# A nanobody against a heavy metal sensor kinase

The surface this nanobody covers is a patchwork of helix, strand and loop, with hydrophobic side chains set among charged ones. It belongs to the heavy metal sensor signal transduction histidine kinase of Thermodesulfovibrio.

Target sequence: MKKLIIKWQRLVQNNTTCPRCADTGLEIEKAYIKLKESLKHFNIEVLLEKHELTETEFNKNPLISNLILINDKPLEAWISAETGQSKCCSVCGDEECRTIQFRGNIYEAIPENLIIKASLIAASELIPIDKKSSILTIKNFK

Starting nanobody: QVQLVESGGGLVQVGGSLRLSCVVSGSYPDDSFMGWYRQAPGKRREMVADIVNGKWPLYAGSVKGRFTISRDNAKKTSYLQMNNVKPEDTGVYYCRLLYEDSYWGQGTQVTVSS

Computed backbone of the complex, before any changes:
């Protein structure tokens, strides 16, 4: 069975995370449920891995927080989005946190539909191509 | 132990091209993050491009389509190809490597003139 591994990492301090990460957490849970139900019909197992970053890890690169990887490839790379930064919560000091920019919109919390879009593109790479399909040529169609 | 040296900065005309290089000394894993950041006077350092997990280039919206980041592991070198440069691209460009800690170069100045 092929695996689609959705990894989400975010800064967690004192069992809390910033509002944009909390909102992303709700969105990714909704996406995960739908993807798991849908992709099992294609012999694809969907796994959700949540990783909590320490303050030390966050301070080395604040942009690794609120990062979604699908089979080790970032969500932005799957959908050809851009990565930006915006002022985070006041408890993060003067640091800026990750944003996703897609088709002229800027997202601090990552919406369910972008997670699903990226995941379906990634899932398409897991579906095997039949050798018989690759033998068909256009010149056999009139 | 790990040192990064940028080169290739300088003066470039609006609409022109420039290629920055960052040579890394020392040992680091192939799946490290390697990226380029920039800082204009009076502004915060901002991410320009970053190769996530050694494979996946990501870009800031302000440079996507114009800049290309690449990595040559055999030469231990990161490149930033800057095409169609704009005045807002002026600043000091820093190479950054991340795997255990963040390692930064000294920076190379890029100045875009009309």

All structures and binding effects described here are computed, and none is measured. Numbering runs sequentially along each chain, without an antibody scheme.

At the start, the binder's CDR1 loop meets target Ile64, CDR2 spans target Asp72 to Thr83, and CDR3 lies by target Lys60 and Asn61. Each round mutates the best design so far, and its mutations are kept only if the variant ranks better.

## Across the three binding loops

Q: Round 1 combines Val52→Ile, Leu58→Gly and Tyr59→Leu in CDR2 with Ser102→Val in CDR3. What happens?

A: Predicted affinity falls sharply, and the variant cannot be placed reliably on the target. Originally, binder Val52 and Leu58 both rest on target Pro74, and the leucine also reaches target Glu76 and Ala77. Binder Tyr59 and Ser102 hydrogen-bond to the target backbone at Thr83 and Lys60, respectively. Glycine removes the leucine's whole side chain, a plausible cost, though any of the mutations could contribute.

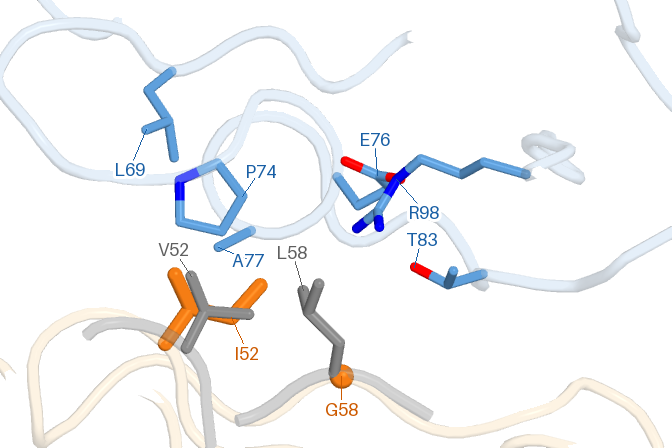
Leu58→Gly and Val52→Ile near target Pro74, Glu76 and Ala77, with old side chains gray, new ones orange and target residues blue. Each close-up shows one of several predicted models, with close polar atoms joined by dashes; only those that persist from model to model count as bonds in the text.

Q: What does Phe33→Gln in CDR1 do in round 2?

A: Predicted binding is improved, and the mutation is kept. The phenylalanine ring lies against target Ile64, whereas the polar glutamine only grazes target Asn61 and Ile64. These lighter contacts do not explain the gain.

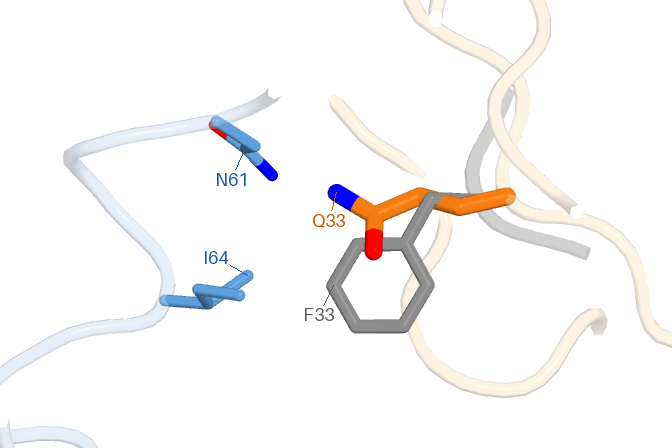
Phe33→Gln beside target Asn61 and Ile64.

Q: Round 3 brings Asp50→Ser, Leu58→Val and Tyr59→His to CDR2, and Asp101→Trp to CDR3. How does it rank?

A: It ranks far worse, and the binder sits differently. Binder residue 58 trades target Pro74 and Glu76 for Ser80 while keeping Ala77, and residue 59 loses its backbone bond to target Thr83. Binder residue 50 gives up a faint contact with target Asn61, and residue 101 brushes target Gln85 instead of Lys60. With the whole pose changed, no single cause stands out.

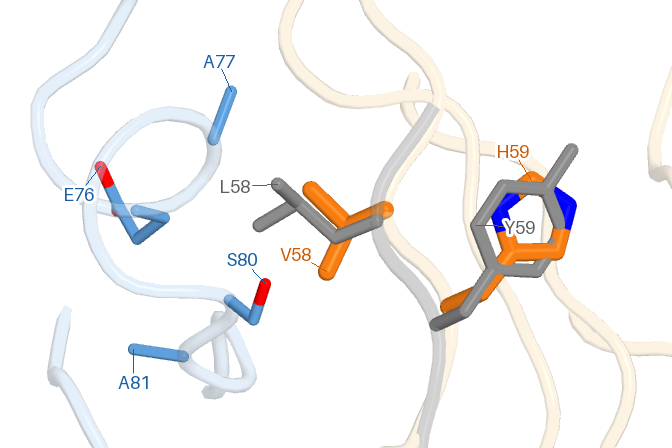
Leu58→Val and Tyr59→His near target Glu76, Ala77 and Ser80, with the old binder laid onto the new pose.

## Along the target's backbone and Pro74

Q: Round 4 makes Ser102→Asn in CDR3. What follows?

A: Predicted binding is reduced. Like serine, asparagine hydrogen-bonds to the backbone of target Lys60, and the larger residue also presses against that lysine. Added contact is no guarantee of a gain, and the reason for this loss is unclear.

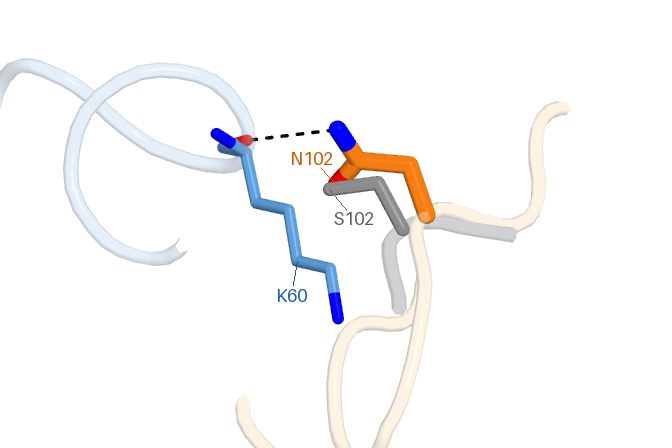
Ser102→Asn beside target Lys60.

Q: How does Tyr59→Val in CDR2 fare in round 5?

A: It scores below the best design so far. The bond to target Thr83 survives, as it joins backbone to backbone. Nearby, binder Lys64 loses its hydrogen bond to the backbone of target Ser80, though that need not be the cause.

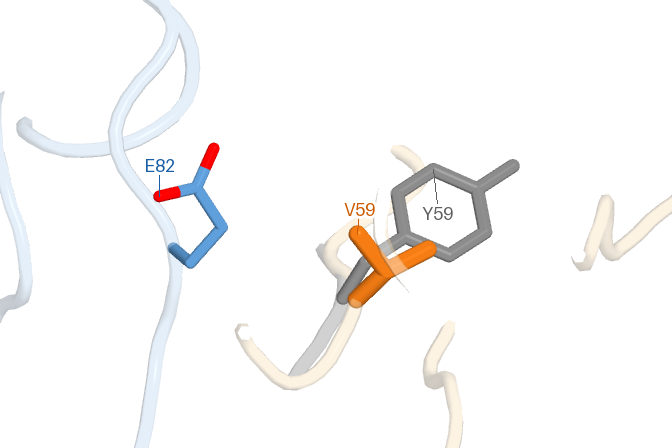
Tyr59→Val near target Glu82.

Q: And Tyr59→Phe, in round 6?

A: Predicted binding is essentially unchanged, so tyrosine stays. Phenylalanine keeps both the ring and the backbone bond to target Thr83, which suggests that the tyrosine hydroxyl contributes little.

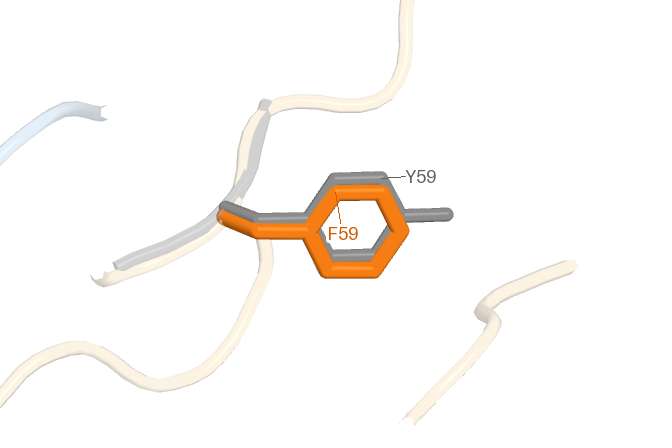
Tyr59→Phe, with no target residue close enough to draw.

Q: Round 7 introduces Asn53→Tyr in CDR2. What is the effect?

A: The mutation is predicted to weaken binding. Asparagine hydrogen-bonds to the backbone of target Asp72, in a loop, while tyrosine leans on target Leu69 and Asp72 without that bond. The bulky ring apparently suits this spot less well than the small amide.

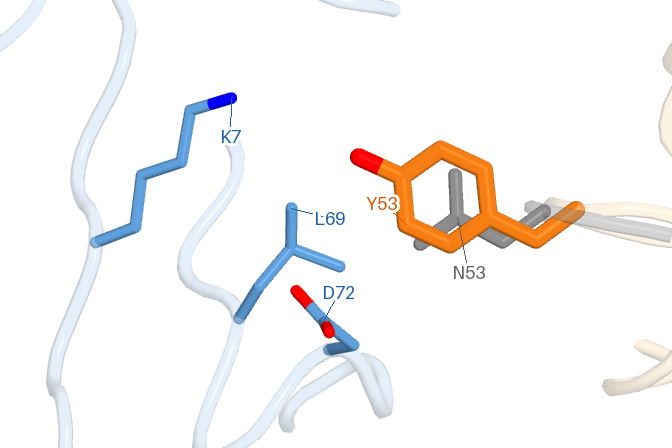
Asn53→Tyr near target Lys7, Leu69 and Asp72.

Q: What does Val52→Ile do by itself in round 8?

A: It ranks about the same, and valine remains. Either branched hydrophobic side chain rests on the ring of target Pro74, and isoleucine's extra carbon finds no new partner.

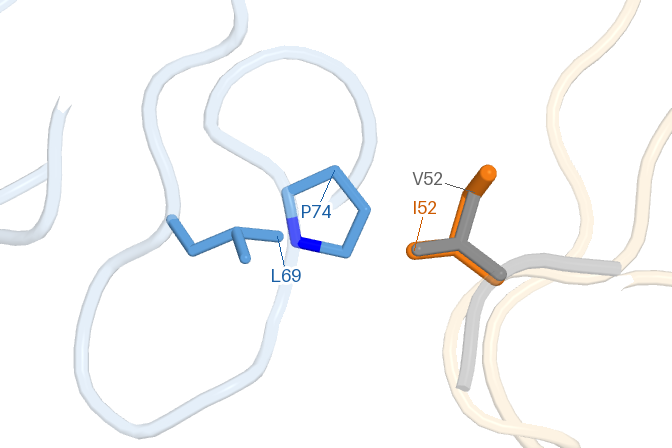
Val52→Ile beside target Leu69 and Pro74.

## From the Lys60 helix to the Pro74 loop

Q: Round 9 joins Met34→Leu in CDR1, Tyr59→Asn in CDR2, and Arg96→Met and Ser102→Asn in CDR3. What is the result?

A: Predicted affinity rises, and all four mutations are carried forward. Target Asn61 changes partners: its hydrogen bond with binder Arg96 goes, Met96 hardly reaches it, and binder Tyr37 in the framework now bonds to it. Binder Leu34 has no lasting target contact, Asn59 keeps the backbone bond to target Thr83, and Asn102 bonds to and rests on target Lys60.

The gain comes although binder Leu98 leaves target Asn61 and binder Lys64 loses its bond to target Ser80. Since Ser102→Asn alone ranks worse, its companions seem to outweigh or alter its effect, but none can be credited individually.

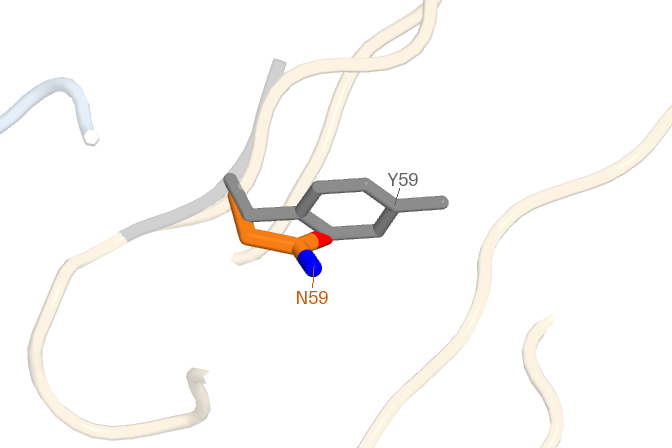
Tyr59→Asn, with no target residue near enough to appear.

Q: Round 10 makes Trp56→Gly, Leu58→Gln and Asn59→His in CDR2, plus Asp101→Gln in CDR3. Where does it land?

A: It scores far below the best design so far, with no dependable pose. Beforehand, binder Trp56 and Leu58 flank target Pro74, binder Asn59 bonds to target Thr83, and binder Asp101 forms a salt bridge with target Lys60. Removing hydrophobic bulk and a complementary charge together may leave too little to hold the binder in place.

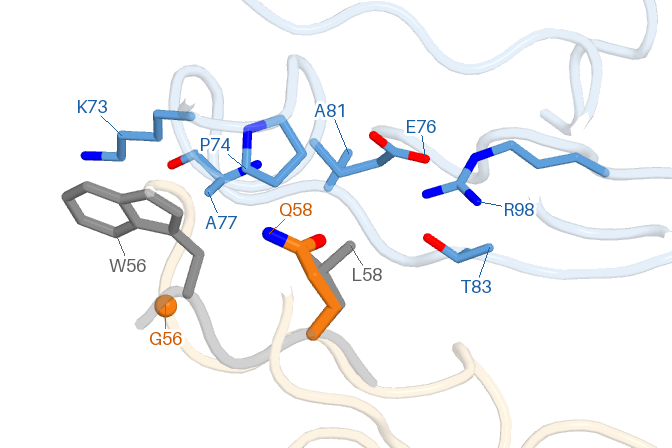
Leu58→Gln and Trp56→Gly laid onto the earlier pose, near target Lys73, Pro74, Glu76 and Ala77.

Q: What comes of Gln33→Trp in CDR1 in round 11?

A: It is predicted to strengthen binding and joins the best design so far. Where glutamine only skims target Asn61 and Ile64, tryptophan settles against target Ile64 and Leu67, although binder Asn53 loses its bond to target Asp72. Hydrophobicity alone cannot be the reason, since phenylalanine ranks below glutamine in round 2. The larger indole's reach to target Leu67 may be what matters.

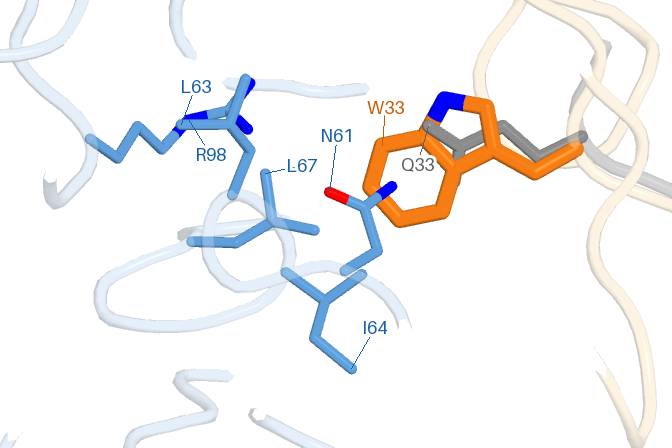
Gln33→Trp among target Asn61, Leu63, Ile64 and Leu67.

Q: Round 12 tries Asp101→Tyr in CDR3. How does it compare?

A: It ranks worse. Aspartate now touches target Lys60 only lightly, and tyrosine finds no stable contact, though binder Leu98 comes to rest on that lysine. Even a loosely placed negative charge may be useful near the lysine's positive one.

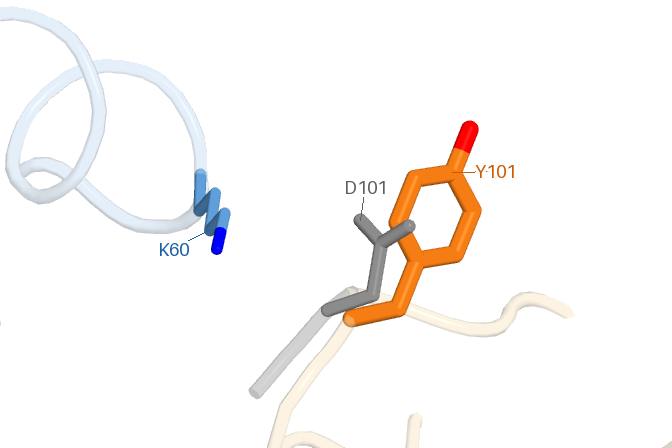
Asp101→Tyr near target Lys60.

Q: In round 13, Trp33→Phe, Leu34→Met and Asn59→Tyr restore starting residues alongside Trp56→Tyr. What happens?

A: Predicted binding is greatly reduced. Binder Phe33 keeps target Ile64 but misses Leu67. Binder Tyr56 lies along target Asp72, Lys73 and Pro74 without tryptophan's hydrogen bond to the Asp72 backbone, while binder positions 34 and 59 behave as before. Bonds return from binder Asn53 to target Asp72 and from binder Lys64 to target Ser80, but do not compensate. The lost tryptophans are likely contributors, though neither is isolated here.

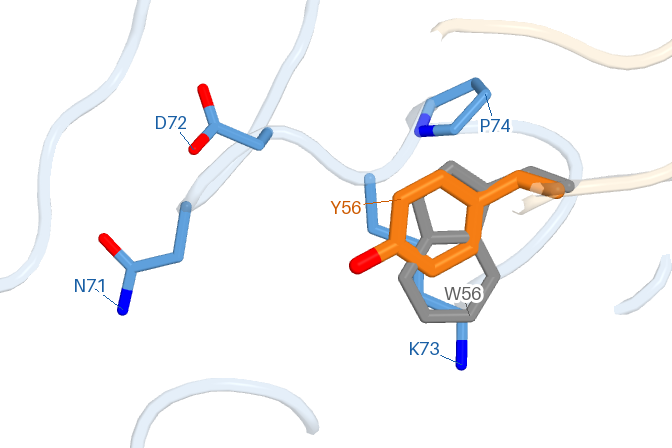
Trp56→Tyr beside target Asp72, Lys73 and Pro74.

## The CDR2 face and the CDR3 edge

Q: Round 14 combines Asn53→Asp, Trp56→Arg and Leu58→Met in CDR2 with Leu98→Phe in CDR3. How does it fare?

A: Predicted affinity falls steeply, and no trustworthy pose emerges. The replaced residues had met the target around Asp72, Pro74 and Asn61. Charge repulsion is one possible cause, since the old pose would put binder Asp53 near target Asp72 and binder Arg56 near target Lys73.

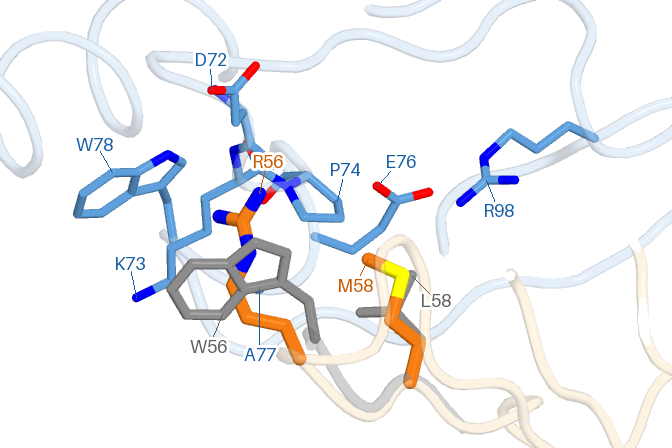
Leu58→Met and Trp56→Arg laid onto the earlier pose, near target Asp72, Lys73, Pro74 and Glu76.

Q: Round 15 pairs Asn53→Thr and Leu58→Val in CDR2 with Leu98→Phe and Glu100→Val in CDR3. What is the outcome?

A: The variant ranks worse. The shorter binder Val58 meets target Glu76 and Thr83 but leaves Pro74 and Ala77. Binder Phe98 adds contact with target Ile64, while binder Tyr37 loses its bond to target Asn61. Binder Thr53 remains marginal, and Val100 keeps the backbone hydrogen bond to target Lys60. The losses at target Pro74 and Asn61 could each matter.

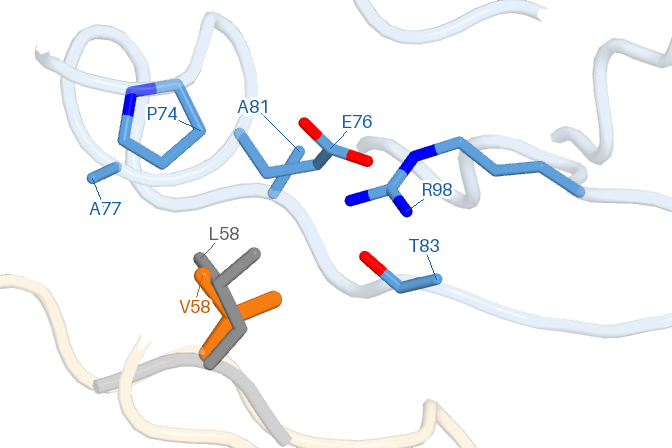
Leu58→Val among target Pro74, Glu76, Ala77 and Thr83.

Q: What does Trp56→Glu do alone in round 16?

A: It is predicted to weaken binding severely, leaving the binder's placement uncertain. Tryptophan covers target Lys73 and Pro74 and hydrogen-bonds to the backbone of target Asp72. Glutamate might seem a match for the lysine, but its side chain offers neither a broad ring nor a hydrogen-bond donor, which probably explains the loss.

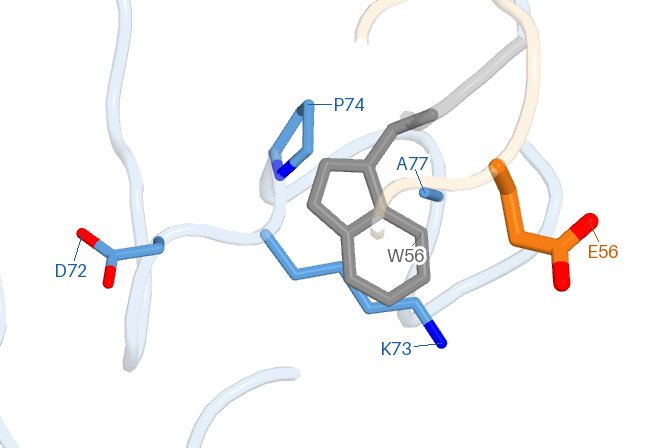
Trp56→Glu laid onto the earlier pose, near target Asp72, Lys73 and Pro74.

Q: And Leu58→Gln alone, in round 17?

A: It ranks far worse. Glutamine still touches target Pro74 and gains a hydrogen bond to target Arg98, but gives up leucine's fit against the target helix at Glu76 and Ala77. Close nonpolar packing seems worth more here than the new polar bond.

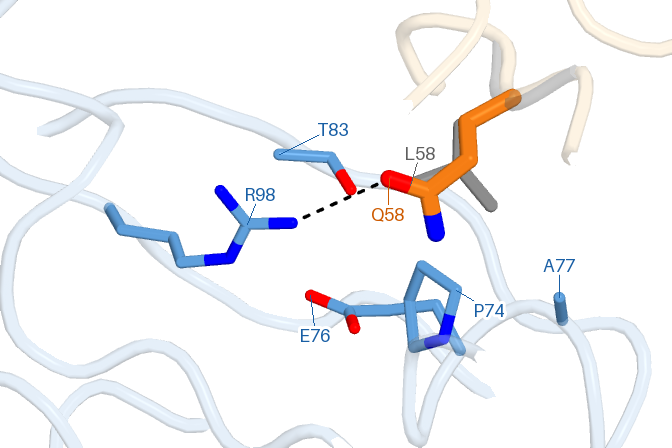
Leu58→Gln among target Pro74, Glu76, Ala77 and Arg98.

Q: Round 18 makes Val52→Pro and Asn59→Gln in CDR2, with Asp101→Ser and Asn102→Thr in CDR3. What follows?

A: Predicted binding is reduced. The CDR2 replacements keep their contacts with target Pro74 and Thr83. Binder Ser101 loses touch with target Lys60, and Thr102 keeps the hydrogen bond to that lysine without resting against it. New contacts, from binder Arg45 to target Gln85 and binder Leu98 to target Lys60, do not make up the difference. Losing the charge at binder position 101 may contribute, as in round 12.

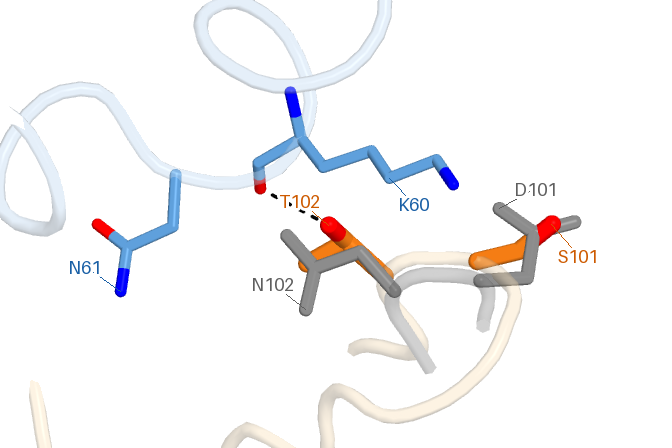
Asn102→Thr and Asp101→Ser near target Lys60 and Asn61.

## The whole interface

The best design overall comes from round 11 and ranks far better than the start. It carries Phe33→Trp, Met34→Leu, Tyr59→Asn, Arg96→Met and Ser102→Asn.

Final nanobody: QVQLVESGGGLVQVGGSLRLSCVVSGSYPDDSWLGWYRQAPGKRREMVADIVNGKWPLNAGSVKGRFTISRDNAKKTSYLQMNNVKPEDTGVYYCMLLYEDNYWGQGTQVTVSS

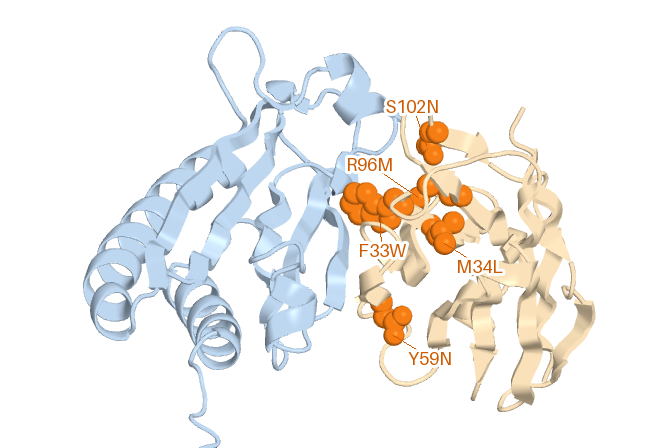
The final complex, with the target pale blue, the binder pale orange and side chains that differ from the start as orange spheres.

The predictions favor tryptophan at binder position 56 and leucine at 58, flanking target Pro74, with valine or isoleucine at 52. At binder position 33 they favor a tryptophan that reaches target Ile64 and Leu67. Binder position 59 holds target Thr83 through its backbone and accommodates tyrosine, phenylalanine or, in the final combination, asparagine, while valine fares worse.

Around this core, the favored model has binder Tyr37 and Leu98 at target Asn61, and binder Glu100, Asp101 and Asn102 by target Lys60. The binder's framework adds Arg44 at target Asp94 and Glu96, Met47 at target Leu63, Thr83 and Gln85, and a salt bridge from Lys64 to target Glu82, though no round mutates these positions.

The predictions argue against shrinking Leu58 or making it polar, replacing Trp56, putting tyrosine at binder position 53, or giving up the acidic side chain at binder position 101.